Engineer: The target is a DUF4349 domain-containing protein from Bacteroidota.

Target sequence: MPGTEHHKMVYDVTLRIAIDEIDSAAVRIKRTVYSKKGMIVEASLNKTVCRVPAKRLEQTLQQLSALGKVRYKNIVAKDVTDTYYDFKIRLENAQKANNRYLELLKRANNVTDILRIEKEVERLTEKIETLKARLDNLDRMIDYSTITIEYSRREKPGLIGYIGVGLYHSVKWLFVRN

Starting minibinder: EEPNLPKNPGDPEGDMKQMFDYLKREAAANPAGKAVTVTRSGTTLTITRYDDDDGEKLFDRFARPALRFFA

Structure prediction before any mutation:
Amino acid sequence: MPGTEHHKMVYDVTLRIAIDEIDSAAVRIKRTVYSKKGMIVEASLNKTVCRVPAKRLEQTLQQLSALGKVRYKNIVAKDVTDTYYDFKIRLENAQKANNRYLELLKRANNVTDILRIEKEVERLTEKIETLKARLDNLDRMIDYSTITIEYSRREKPGLIGYIGVGLYHSVKWLFVRN
Amino acid sequence: EEPNLPKNPGDPEGDMKQMFDYLKREAAANPAGKAVTVTRSGTTLTITRYDDDDGEKLFDRFARPALRFFA
């Protein structure tokens, strides 16, 4: 009977933005992430990977999307509630078993039994540490959502481009007329 | 605008299917819903928007209920 009162959710977001002022894009992205108490995991010329508190994911996405024209937006929502409580139950059971072996060790009075019990304690200790590490990892993924932002220079037909299209059609008309 | 869907965190796959079914209905009811793709695999829900002038507002219409339902 897990006392599950809330979903344990992991969010992973990919955002691709065309930005007019590409030279300042990384600084603006970083400022936005920090203002939401996030952190930068990876940064390159055209890509930033960050983690933000899950509670602030919606706000963060809104502000990041406003930096330019969104070309692609993808959100993956994974419910890890069952996985989380499976690890938690396994950990509690391993801890209980370990405690029972430790009590047996207090009463053991021959070398063979002591060695057998210590071997089981060692095995359970390794299992406990593995389960703790898995739960710690899940807790981090639940508490902080990952956002991958890819950004590029916004391509707009300028006046020169508009004139170029007009000239092309004029020249084409001359050659095709024939 | 947010759906009033029953929530049972003890049944994550059921809640995920419920949200997926809701979003598919919303996409079918909206002519612009083609700009947003919603897929589900077990307890994983994916909402994707491709380059479309109206897709930004429509994506938020789908993403917001999902984010808040599971909060």

Every structure and binding outcome here is a prediction, with nothing measured. What does G10S do in the first round?

Analyst: Computed binding stays about level. The binder's loop glycine only grazes target T4, and serine just brushes G3 and T4, so the position seems peripheral. The parent sequence is unchanged.

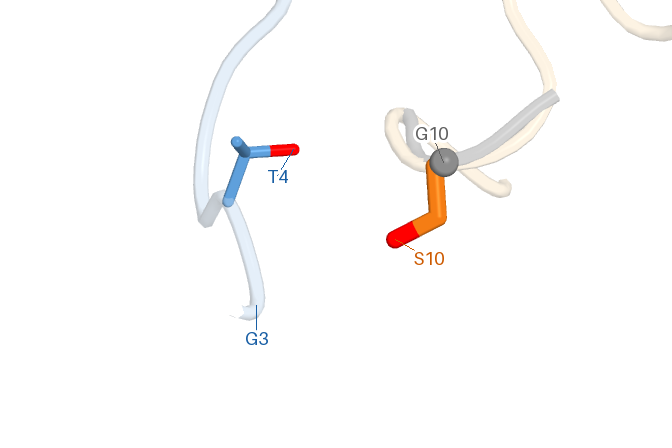
G10S near target G3 and T4, with the old side chain gray, the new one orange and target residues blue. Here and below, any dashes link polar atoms that lie close in one sampled model; the discussion ignores those that don't recur across predictions.

Engineer: What about D51K?

Analyst: Computed binding goes down sharply, so we keep D51. This loop aspartate rests against target R71, making backbone hydrogen bonding and a salt bridge with it. With lysine, the binder cannot be placed reliably. A positive charge beside R71 probably turns attraction into repulsion.

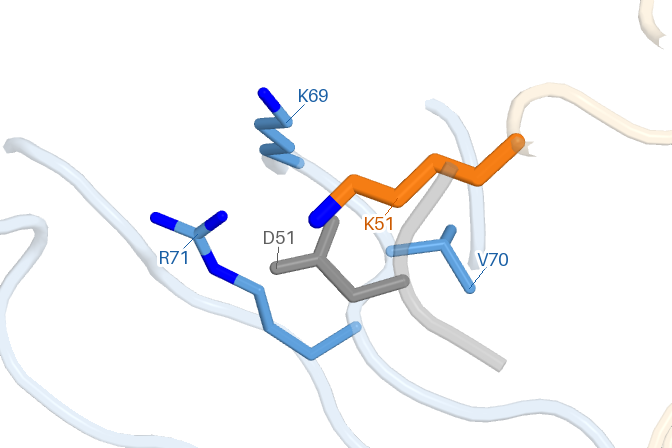
D51K laid onto the earlier pose, with target K69, V70 and R71.

Engineer: And P12Y, in the binder's first helix?

Analyst: That sends computed binding down. Proline sits against target D79, T81 and D82. Tyrosine keeps those and reaches H7, but binder P9 loses target H6 and H7. The larger ring may displace the neighboring loop, and proline stays.

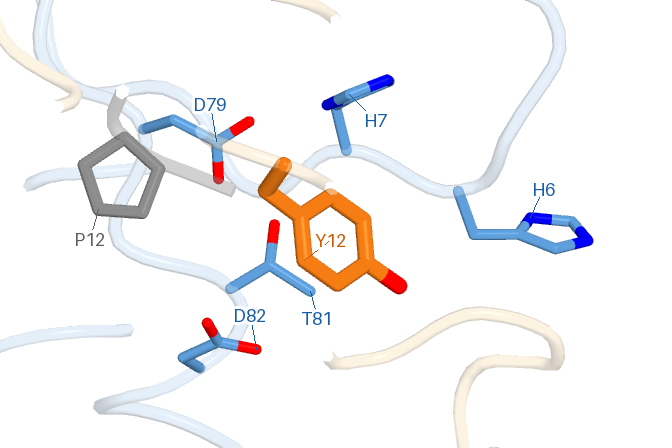
P12Y with target H6, H7, D79, T81 and D82, the old binder laid onto the new pose.

Engineer: How does L67W+F70V fare, in the third helix?

Analyst: Computed binding goes down, and neither mutation is kept. Leucine touches target Y11 and E58, while tryptophan adds L57, L61, I75 and a hydrogen bond to E58. Valine meets target Y11 and A54, leaving phenylalanine's former partners, H7 and M9, to binder F69. Binder D51 gains a salt bridge to target K69, while binder R68 loses its bridge to E58. The helix may have shifted, but neither mutation can be singled out.

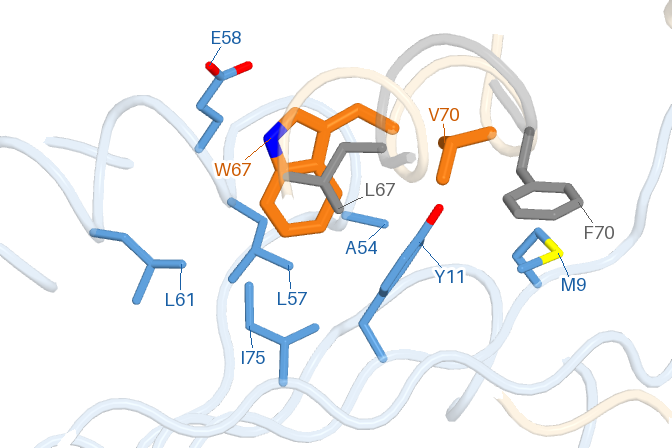
L67W+F70V with target M9, Y11, A54, L57, E58, L61 and I75.

Engineer: What happens with P9S?

Analyst: It brings computed binding down and is dropped. This loop proline lies along target T4, E5, H6 and H7, whereas serine holds no lasting contact. Binder N8 gains a hydrogen bond to H7, but binder P12 loses target D82. Proline likely supplies both a contact surface and a stiffer loop.

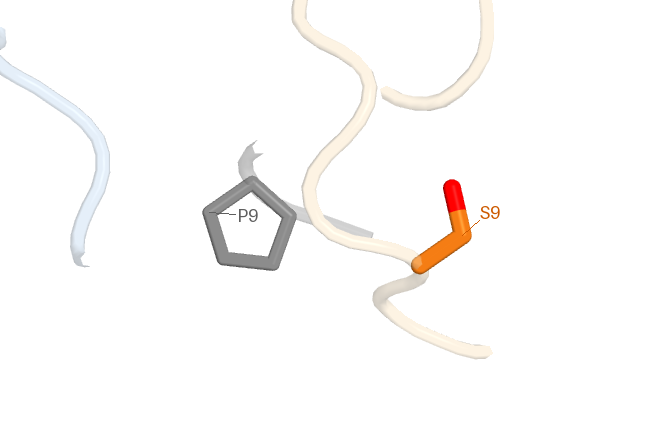
P9S, with the old binder laid onto the new pose and no target residue close enough to draw.

Engineer: Next is M16Y, in the first helix.

Analyst: Computed binding goes a long way down, so methionine remains. It only skims target M9, A77 and D79, yet tyrosine leaves no dependable model of the complex. Such light contacts don't explain the loss, though a rigid ring may not fit where a flexible chain does.

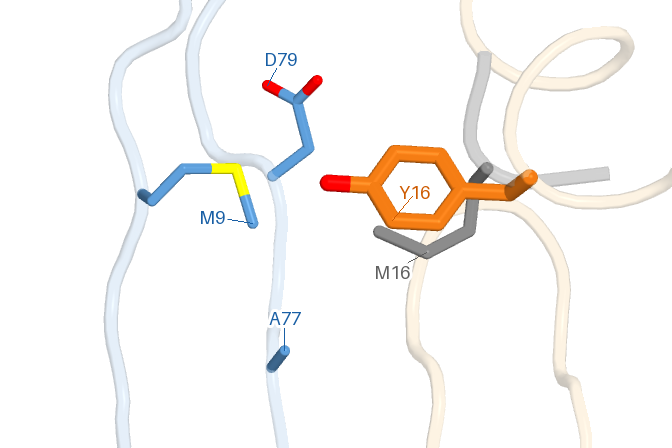
M16Y with target M9, A77 and D79.

Engineer: What about T48S, on the binder's second strand?

Analyst: Computed binding hardly moves. Threonine touches target Y72 and hydrogen-bonds to N74, while serine merely touches N74. Those threonine interactions appear dispensable, but the parent sequence retains T48.

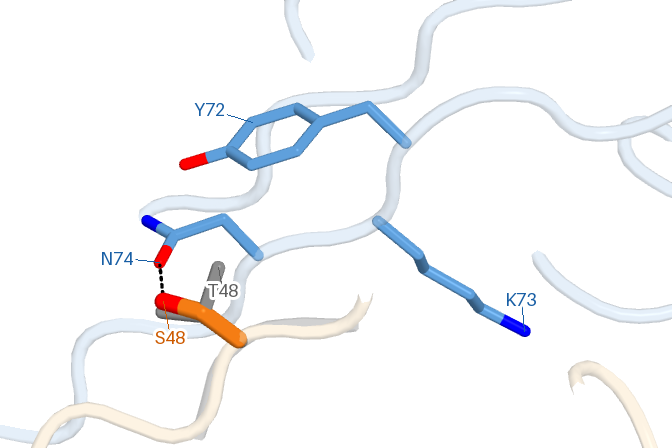
T48S with target Y72, K73 and N74.

Engineer: And A63M, in the third helix?

Analyst: Computed binding goes up, and this becomes the parent sequence. Alanine has no stable contact, but methionine reaches target L61 and I75, and binder F59 picks up target N74. The longer nonpolar chain plausibly fills a hydrophobic space between the target's helix and strand.

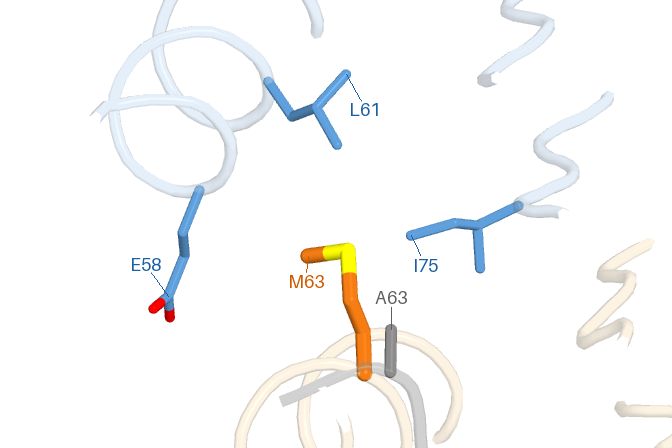
A63M with target E58, L61 and I75.

Engineer: What does P12D do?

Analyst: It drives computed binding steeply down and is discarded. Proline rests on target D79 and D82. Aspartate touches D79 and T81 and hydrogen-bonds to the backbone of D82, but it puts a negative charge near both acids, which probably repel it. Binder P9 also loses target E5 and H7, so both replacements for P12 appear to unsettle that loop.

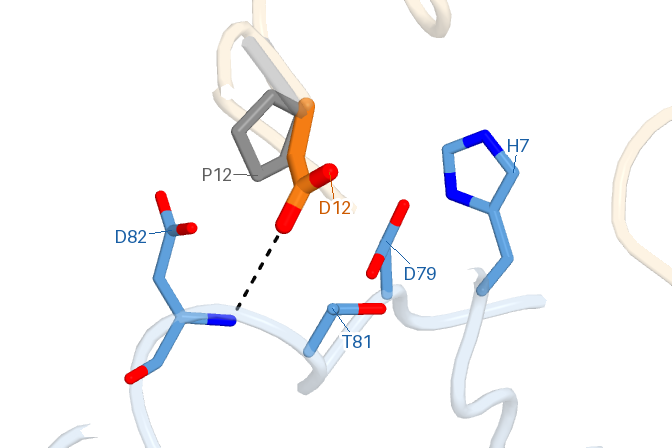
P12D with target H7, D79, T81 and D82, the old binder laid onto the new pose.

Engineer: How about R49W, on the second strand?

Analyst: Computed binding is essentially unchanged, as is the parent sequence. Arginine touches target V70 and K73 and hydrogen-bonds to the V70 backbone. Tryptophan gives up V70 but keeps the K73 contact and backbone pairing. Binder F59 moves from target K73, N74 and I75 to E58, L61 and Q62. Arginine's side chain looks replaceable.

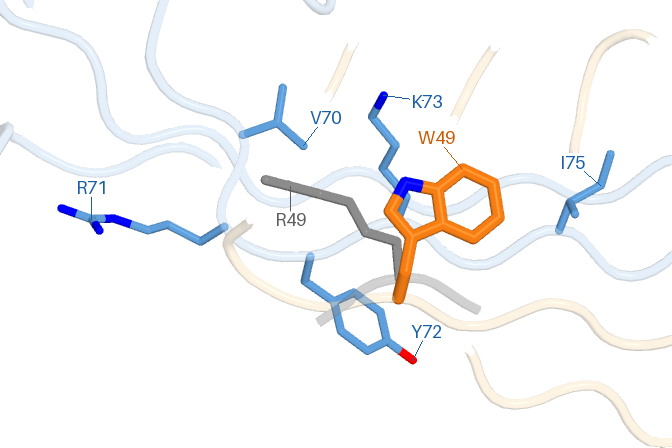
R49W with target V70, R71, Y72, K73 and I75.

Engineer: And I47Q, on the same strand?

Analyst: Down goes computed binding, by a wide margin, so isoleucine stays. It pairs its backbone with target I75 and leans on that side chain. With glutamine, no trustworthy arrangement emerges. Isoleucine suits both a strand and a nonpolar neighbor, and a polar amide probably sacrifices that fit.

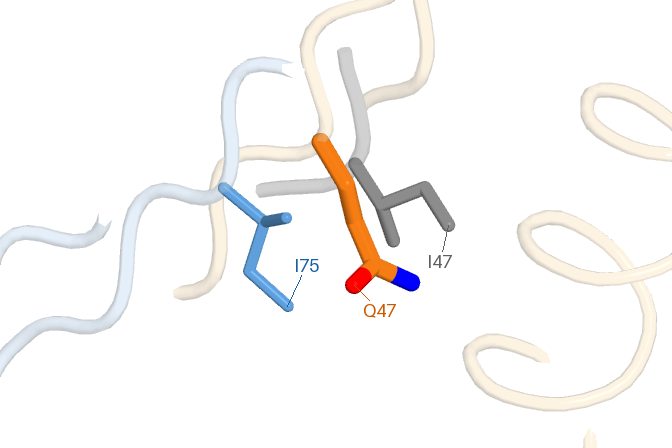
I47Q with target I75.

Engineer: What happens with R49M?

Analyst: Computed binding goes up, giving a new parent sequence. Methionine loses target V70 but keeps the contact and backbone pairing with K73. On the binder, D52 gains a backbone hydrogen bond to target K69, F59 trades N74 and I75 for L61, and L67 reaches I75, although D51 loses its salt bridge to R71. Removing a positive charge near K73 may help. Tryptophan does that too without a gain, so size may also matter.

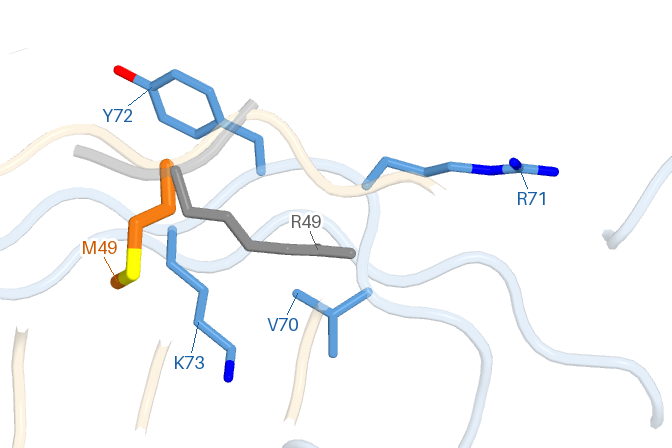
R49M with target V70, R71, Y72 and K73.

Engineer: Then what about M49V?

Analyst: Computed binding holds steady, and methionine stays in the parent sequence. Valine keeps the backbone pairing with target K73 but loses the side-chain contact, while binder D51 regains its salt bridge to target R71. Either modest nonpolar side chain seems to serve.

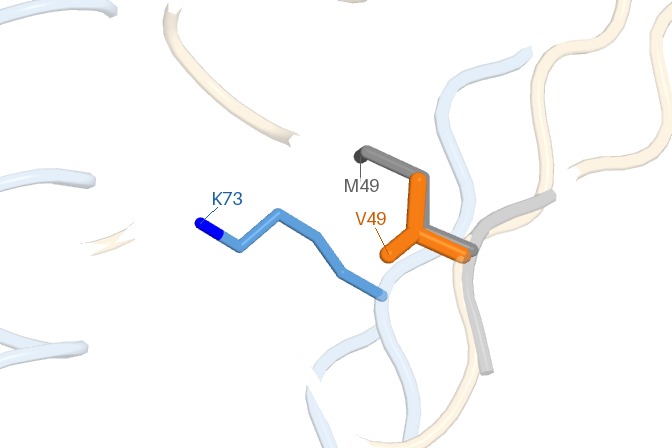
M49V with target K73.

Engineer: How does V36L+M49V do?

Analyst: The pair moves computed binding up, and both are carried forward. Binder position 36 is in a loop and makes no lasting target contact as either residue. V49 pairs with and touches target K73, as methionine does. Binder E56 gains target V70 and K73, and the D51 bridge to R71 returns, while binder K7, D52 and F59 lose target H7, K69 and L61 respectively. Since M49V alone is neutral, V36L appears to contribute, by itself or in combination. Its contacts don't show how.

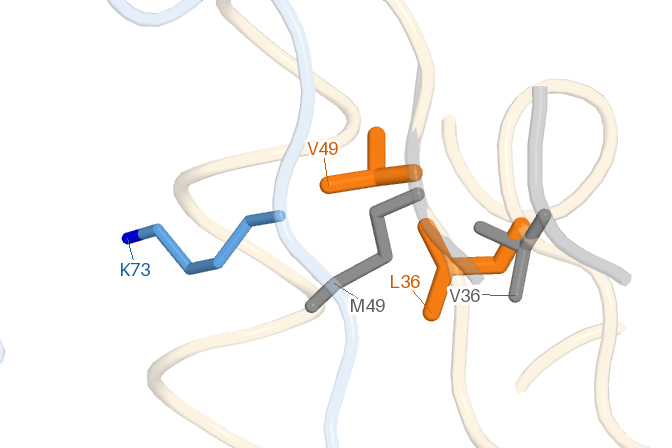
V36L+M49V with target K73.

Engineer: What about D60E, in the third helix?

Analyst: Computed binding goes down despite the conserved charge, so we keep aspartate. It forms a salt bridge with target K73, while glutamate finds no steady partner. Binder E56, F59 and M63 also lose contacts with target K73, N74 and L61 respectively. The extra methylene likely misplaces the charge.

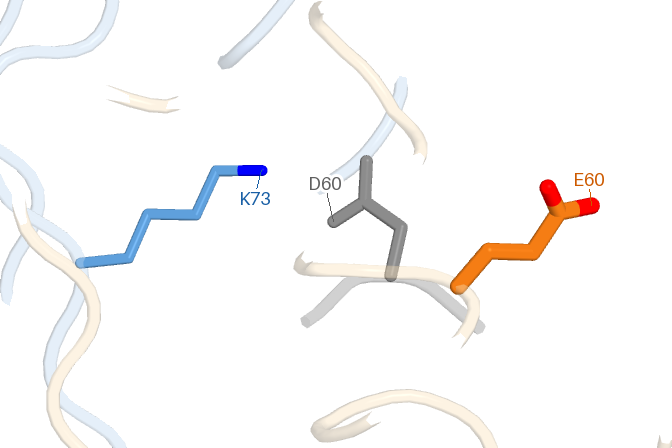
D60E with target K73.

Engineer: And R64Y, a turn further along?

Analyst: This takes computed binding down and is not kept. Arginine lies against target E58 and forms a salt bridge, but tyrosine preserves only the touch. Binder R68 takes up a bridge to E58 and binder K7 regains target H7, while binder M63 loses target L61. A positive charge at this position seems preferable.

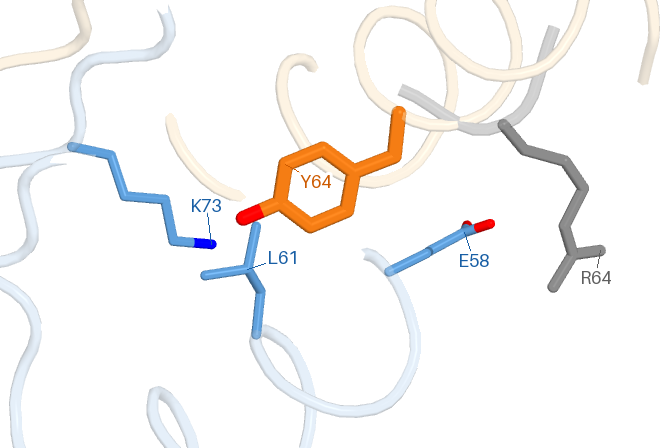
R64Y with target E58, L61 and K73.

Engineer: What does D15R do in the first helix?

Analyst: Computed binding goes down, so D15 stays. Both side chains touch and hydrogen-bond to target H7, and arginine adds a salt bridge to target D79. However, binder P9 loses H6 and H7, and binder F70 loses H7. The new bridge apparently does not repay the disruption around those histidines.

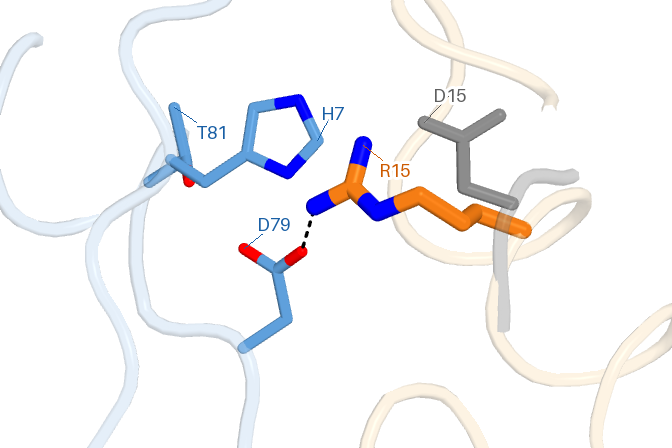
D15R with target H7, D79 and T81.

Engineer: Which design is best overall?

Analyst: The one carrying V36L+R49V+A63M relative to the start. Its computed binding is far higher, and its interface is predicted with confidence.

Final sequence: EEPNLPKNPGDPEGDMKQMFDYLKREAAANPAGKALTVTRSGTTLTITVYDDDDGEKLFDRFMRPALRFFA

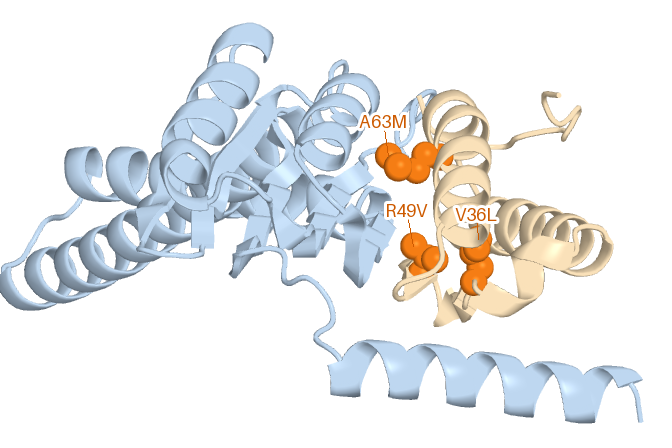
The whole final complex, with the target pale blue, the binder pale orange and side chains that differ from the start as orange spheres.

Engineer: So what does this target want from a binder?

Analyst: The predictions favor a paired strand, with binder T43, L45, I47, V49 and D51 hydrogen-bonding to the backbones of target D79, A77, I75, K73 and R71. They favor isoleucine at binder position 47, a modest nonpolar residue at 49, and methionine at 63 reaching target L57 and L61. Leucine at 36 appears helpful without touching the target.

Charges are best matched and precisely placed: binder D51 with target R71, D60 with K73, and R64 with E58. Binder P9 and D15 suit the target's loop around H7, and P12 suits the area around D79.

On the binder, the predictions argue most strongly against lysine at 51, aspartate at 12, glutamine at 47 and tyrosine at 16. They also disfavor larger side chains that add contacts while disturbing their neighbors, as with P12Y and D15R.